# Mutating a nanobody against a Nocardioides anti-sigma regulatory factor

The target is an anti-sigma regulatory factor (Ser/Thr protein kinase) from Nocardioides, possibly a single domain of it. Its binding site centers on an arginine-bearing strand, bordered by loops and a helix.

Target sequence: MQSLSVPPEADRVRLPFEVSSVTAARGFVTDELEARGAARHVVEDANIVVGELVMNAVRHGRPHDDGTIEVAWVLLDGALRFSVCDGGQVDRLEASMPSATSFGGRGLAMVERLCGAWGYDTSAGTRVVADIPAAG

Starting nanobody sequence: QVQLQESGGGLVQAGGSLRLSCAASGSPISGYTVDWDRQAPGKQRELVATIGLSGYTFYADSVKGRFTISRDNAKNTVYLQMNSLKPEDTAVYYCNAGRFGYGGGEYRYWGQGTQVTVSS

The predicted pose of the binder on its target:
Amino acid sequence: MQSLSVPPEADRVRLPFEVSSVTAARGFVTDELEARGAARHVVEDANIVVGELVMNAVRHGRPHDDGTIEVAWVLLDGALRFSVCDGGQVDRLEASMPSATSFGGRGLAMVERLCGAWGYDTSAGTRVVADIPAAG
Amino acid sequence: QVQLQESGGGLVQAGGSLRLSCAASGSPISGYTVDWDRQAPGKQRELVATIGLSGYTFYADSVKGRFTISRDNAKNTVYLQMNSLKPEDTAVYYCNAGRFGYGGGEYRYWGQGTQVTVSS
């Protein structure tokens, strides 16, 4: 059993808890990766992954008390790590690690295909963390 | 830990400009993501702008094109330049700085706020 964490070096943005924030998240993550010279396939994969995670949170999760969702990212040695955290209520969801179908039956096929690892934590809202290989 | 002190608020006529400052002490501000939030009487606090570790910026739609967030690491200070001010911008403005801990959550430190009042 592995748990992914967001290290102190991670960057993040607070976005409105709205479907429109899927596009916003994709845009600035793409812009950040391109500015850092990330390979095109990493940028494309990141766009897909962040979009799926944010959409899942806004459609199935809950906002933080300030009405926002948190999106964080960090470039690690060999991987790009994403985190999407909402204000989920533990008493309405399982407290265990989610299965491949935990995203409301839509499946995690795209996330699992593109990510080398991912995890789920409900200790302070609902946080999903995923790693995308960043090999050149 | 980081301590934050806002300054630069005041009374200004609509169409005017103000620059808010968020001076940090105790730690380098460059190690934190910094937000400006605002809260008008009777309303929920809302995000206004963010400046990240890499220097990226994000703005709420209501202020985009009028406000600019920036950071001066040598002065350990983050600024919010507010142009074309409207009465709807009247609020207490708070800077806040955050960074992730080992538990994966973000620790956030808040200033005490500075009042901005925009008269018509």

All structures and binding effects here are model predictions, not experimental findings. Numbering runs sequentially along each chain rather than following an antibody scheme. Each step makes mutations in the template, the best binder so far.

## Step 1: Y56E and R108E

Binder Y56, in CDR2, rests against target D11 and W73 and hydrogen-bonds to the target's R12 backbone. Binder R108, in CDR3, lies near the like-charged target R12 and R14. Owing to Y56E and R108E, the modelled complex weakens, and the template stays.

The binder docks differently, with E56 against target I48. Reversing the charge at 108 looks attractive, but E108 ends up away from both of those arginines.

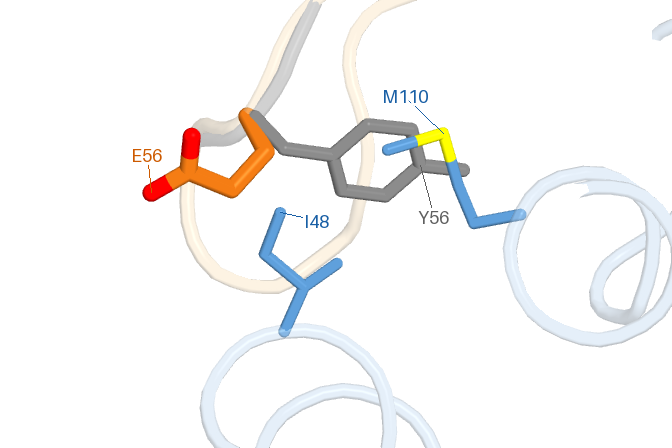
Y56E near target I48 and M110, with the old binder overlaid on the new pose (old side chain gray, new orange, target blue). Dashes in these pictures mark polar contacts in a single prediction; the text goes by what most predictions agree on, which may be fewer bonds.

## Step 2: Y56N

The same tyrosine, beside target D11 and W73, now changes alone. With Y56N, the design is likely a far poorer binder than the template, and is dropped.

N56 touches target F28, and binder G104 loses its backbone hydrogen bond to target R127. A small amide probably cannot replace the ring's broad surface.

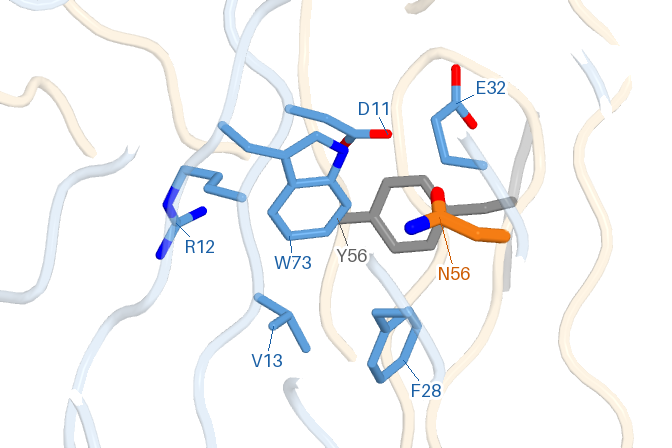
Y56N with target D11, R12, F28 and W73.

## Step 3: G52R and Y102N

Binder G52, in CDR2, grazes target D11, while Y102, in the binder's CDR3, has no stable contact. The G52R and Y102N substitutions are predicted to reduce affinity sharply, and neither is kept.

No reliable pose emerges, so contacts cannot explain the loss.

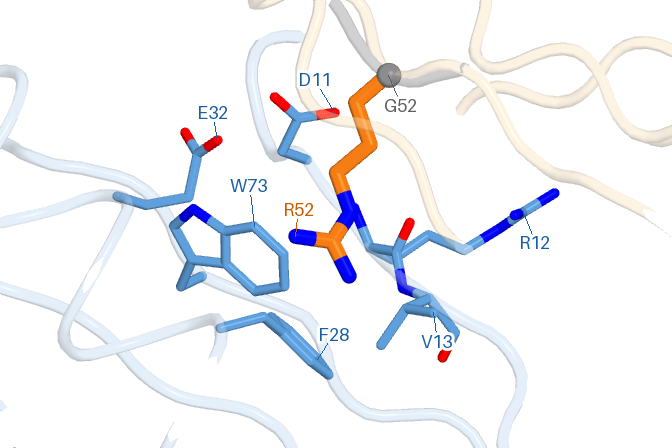
G52R overlaid on the earlier pose, near target D11, F28 and E32.

## Step 4: Y56T and R108D

These mutations replace the binder's tyrosine beside target W73 and its arginine against target R14. Carrying Y56T and R108D, the modelled complex appears far less stable than the template, which stands.

The pose is too uncertain to interpret, though losing the ring may again contribute.

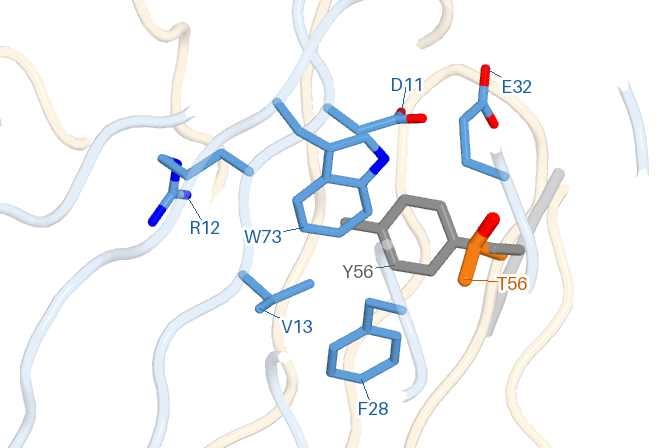
Y56T with target D11, R12, F28 and W73.

## Step 5: L53R

Binder L53, in CDR2, lies against target E9 and D11, its backbone hydrogen-bonded to the latter. Introduce L53R and what you get is an improvement in predicted binding. This variant becomes the template.

R53 forms salt bridges with target D11 and E32. A positive side chain probably suits this acidic patch well enough to outweigh nearby target R36 and the loss of binder G104's bond to target R127.

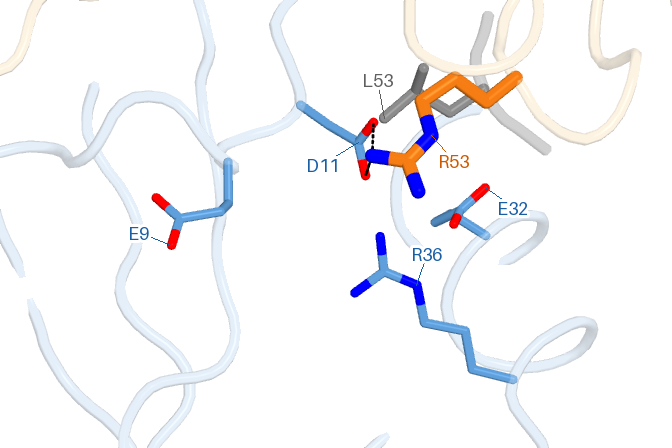
L53R with target E9, D11, E32 and R36, the old binder overlaid on the new pose.

## Step 6: F100G and G103D

In CDR3, binder F100 contacts target V6, A10, R12, A72 and R127, while binder G103 has no steady partner. So, the F100G and G103D variant versus the template: the variant is predicted to bind tighter. Both mutations carry forward.

The G100 backbone hydrogen-bonds to target R12 and the backbones of target P8 and A10. Binder G101 pairs with the target's P7 backbone, and binder R108 gains a salt bridge to target E70. D103 only brushes target S5 and V6. Glycine plausibly lets the loop settle closer, but neither mutation is tested alone.

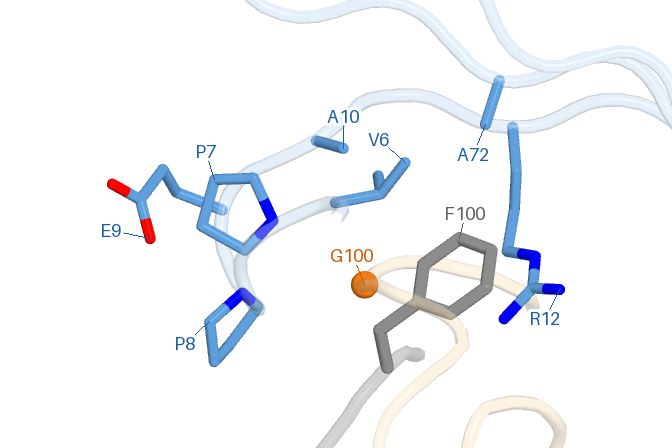
F100G with target V6, P7, P8, A10 and R12.

## Step 7: Y56L

In this template, binder Y56 lies on the target helix at G27, F28 and D31. Owing to Y56L, the computed complex weakens greatly, so tyrosine stays.

L56 reaches target G27 and F28 but not D31, and binder R53 loses its bridge to target E32. Hydrophobicity alone seems insufficient here.

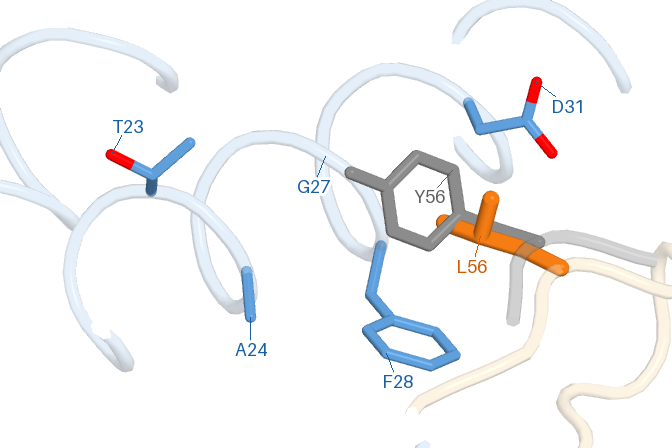
Y56L with target G27, F28 and D31.

## Step 8: T50N and R99V

Binder T50, in CDR2, touches target F28, and binder R99, in CDR3, skims target P8, E9, A10 and R12. T50N and R99V in the binder: likely far poorer binding than the template. Both are discarded.

N50 adds contact with target V13 and a hydrogen bond to the target's R14 backbone, while V99 remains peripheral. However, binder T33 and Q44 lose their hydrogen bonds to the target, so the gains may come at the expense of the wider fit.

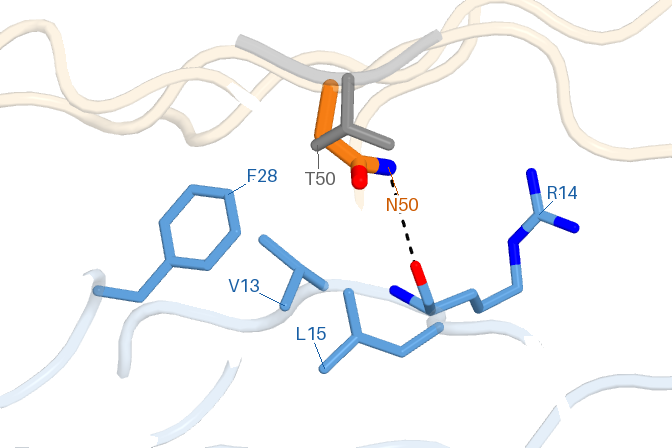
T50N with target V13, R14, L15 and F28.

## Step 9: G52S and F58Y

In CDR2, binder G52 just reaches target F28, and binder F58 covers target P16, A24 and F28. The G52S and F58Y substitutions greatly reduce predicted affinity, leaving the template unchanged.

Y58 keeps the same partners, while S52 presses on target F28. Binder T33 loses contact with target V13, and binder S54 with target D31, suggesting that added bulk displaces neighbors.

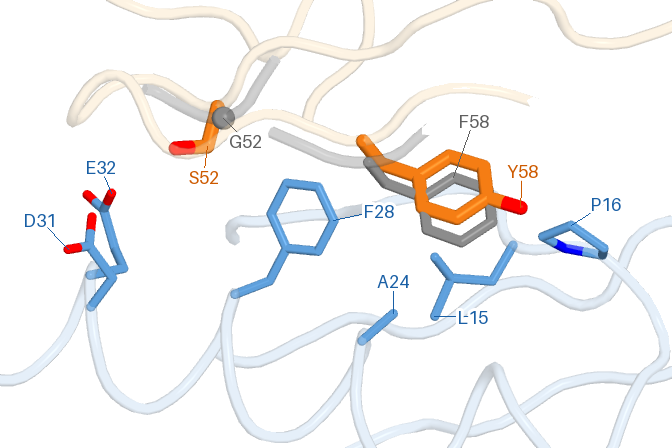
G52S and F58Y with target P16, A24, F28 and D31.

## Step 10: T57S and G101P

Binder T57, in CDR2, grazes target F28, and the binder's G101 backbone bonds to target P7 and R12. Carrying T57S and G101P, the predicted complex appears less stable than the template, and the pair is dropped.

P101 rests on target V6 without those bonds. Proline is rigid and lacks a backbone NH, which may not suit this loop, although T57S could contribute.

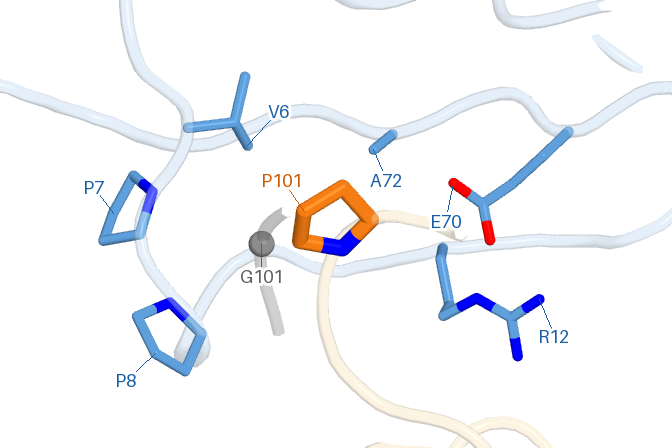
G101P with target V6, P7 and R12.

## Step 11: G98Y and Y102S

In CDR3, binder G98 lightly touches target R12. Binder Y102 now hydrogen-bonds to that arginine and leans on target C85 and R127. Introduce G98Y and Y102S and you get a steep decline in modelled binding, so the template holds.

Y98 hydrogen-bonds to target R12, but S102 has no lasting contact, and backbone pairing with target P7 and A10 disappears. A ring at 98 apparently cannot stand in for one at 102, or itself disturbs the loop.

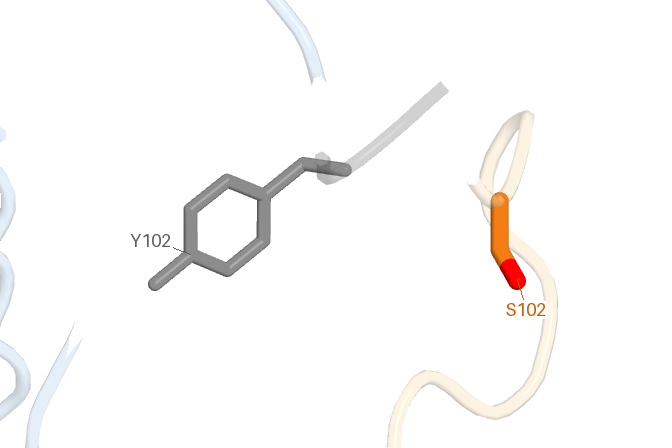
Y102S, with the old binder overlaid on the new pose and no target residue close enough to draw.

## Step 12: Y56G

This mutation removes the binder side chain covering target G27, F28 and D31. So, Y56G versus the template: the variant is expected to bind far more weakly, and is set aside.

G56 hardly reaches the helix, and binder R53 loses its bridge to target E32. The tyrosine probably braces the surrounding loop as well as making its own contacts.

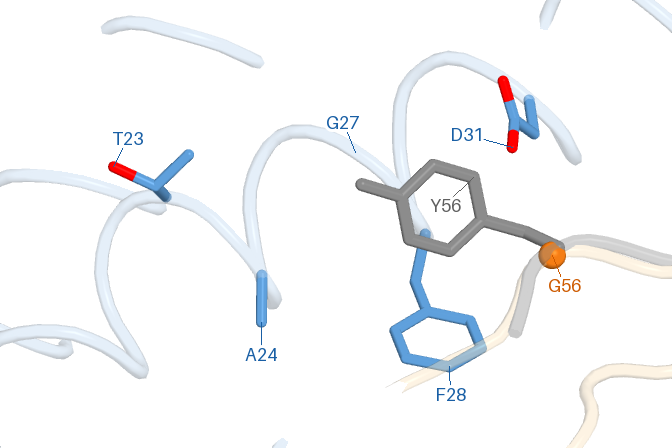
Y56G with target G27, F28 and D31.

## Step 13: Y56L and Y102D

Binder Y56 sits on the target helix, and binder Y102 by target R12, C85 and R127. Owing to Y56L and Y102D, the predicted complex weakens severely, and both tyrosines stay.

D102 gains a salt bridge to target R127 and a hydrogen bond to the target's V6 backbone, while L56 again misses target D31. Because Y56L alone is so costly, the aspartate's own effect is unclear.

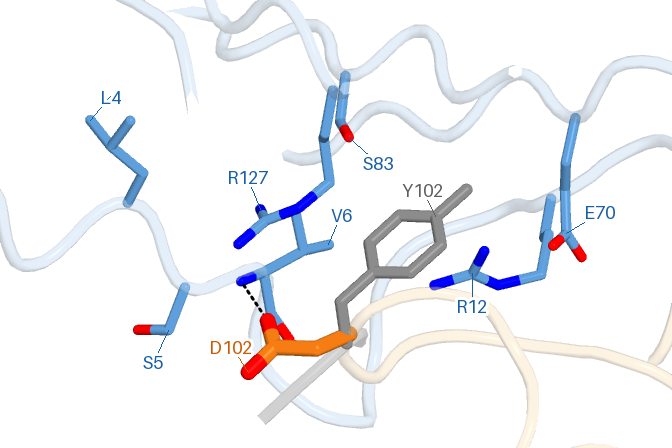
Y102D with target S5, V6, R12 and R127.

## Step 14: G101T

Binder G101, whose backbone bonds to target P7 and R12, now changes alone. With G101T, the design is likely a poorer binder than the template, so glycine remains.

T101 only skims target V6, R12 and E70. The glycine's bonds vanish, as does binder G100's bond to target A10. A side chain here probably obstructs close backbone pairing.

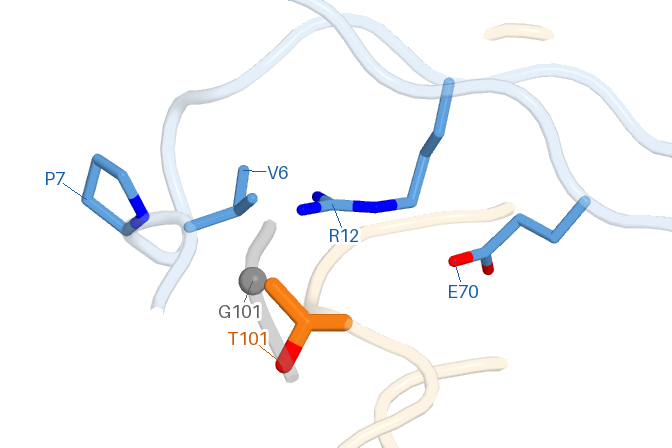
G101T with target V6, P7, R12 and E70.

## Step 15: F58Y

Binder F58, against target P16, A24 and F28, gains a hydroxyl. The F58Y substitution is roughly neutral for predicted affinity and is not adopted.

Y58 keeps those contacts, so either ring seems acceptable. This points to G52S as the likely source of the loss in step 9.

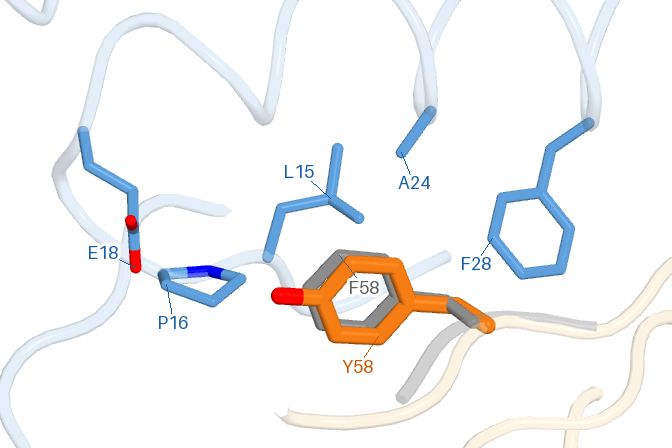
F58Y with target P16, A24 and F28.

## Step 16: V34M

Binder V34, in CDR1, makes no consistent target contact. Carrying V34M, the modelled complex appears about as stable as the template, which is retained.

M34 also stays out of the interface, which probably explains the tolerance.

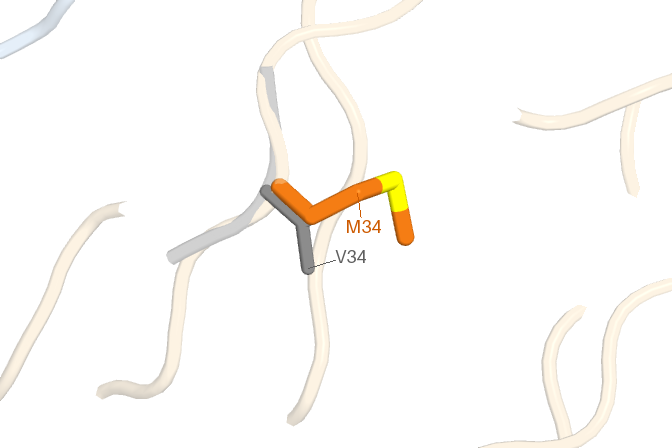
V34M, with no target residue close enough to draw.

## Step 17: R53H and G101D

Binder R53 bridges to target D11 and E32, and binder G101 bonds to target P7 and R12. Introduce R53H and G101D and what you get is a large decline in predicted binding. Neither is kept.

H53 hydrogen-bonds to target D11 and touches E32 without salt bridges. D101 bridges to target R12 and R127 but sits near the like-charged E70, and backbone pairing with target P7 and A10 is lost. The new charge pairs apparently cannot repay these combined losses.

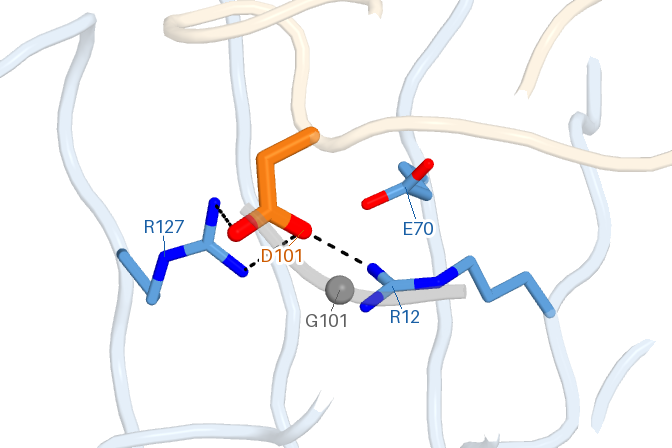
G101D with target R12, E70 and R127, the old binder overlaid on the new pose.

## The design with L53R, F100G and G103D

The best design carries L53R, F100G and G103D. It is predicted to bind far better than the starting nanobody, with a confidently modelled interface.

Final sequence: QVQLQESGGGLVQAGGSLRLSCAASGSPISGYTVDWDRQAPGKQRELVATIGRSGYTFYADSVKGRFTISRDNAKNTVYLQMNSLKPEDTAVYYCNAGRGGYDGGEYRYWGQGTQVTVSS

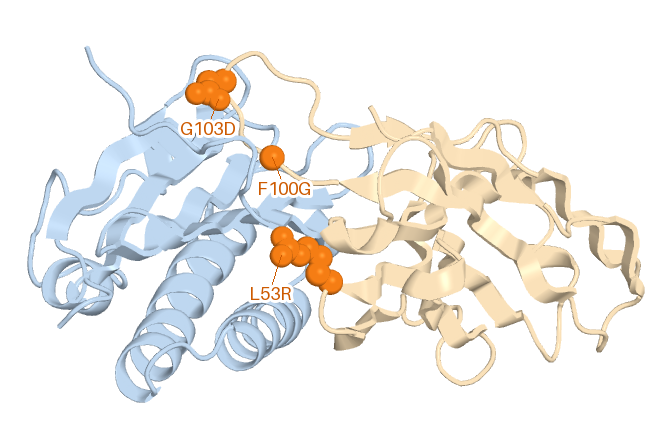
The final complex, with the target pale blue, the binder pale orange and the side chains changed from the start as orange spheres.

## What this target wants from a binder

The predictions favor arginine at binder position 53, facing target D11 and E32. Around target F28, they favor a binder with tyrosine at 56, phenylalanine or tyrosine at 58, and probably glycine at 52. Binder D35 and D37 form salt bridges with target R14, though no step tests them.

In CDR3, the favored design has glycines at 100 and 101, pairing with the target backbone at P7, P8 and A10. Binder Y102 looks useful beside target R12, C85 and R127, although it is never changed alone.

The predictions argue against smaller, nonaromatic residues at binder position 56 and added side chains at 101 or, probably, 52. They also discourage accepting a new hydrogen bond or salt bridge when existing CDR2 packing or CDR3 backbone pairing is lost along the way.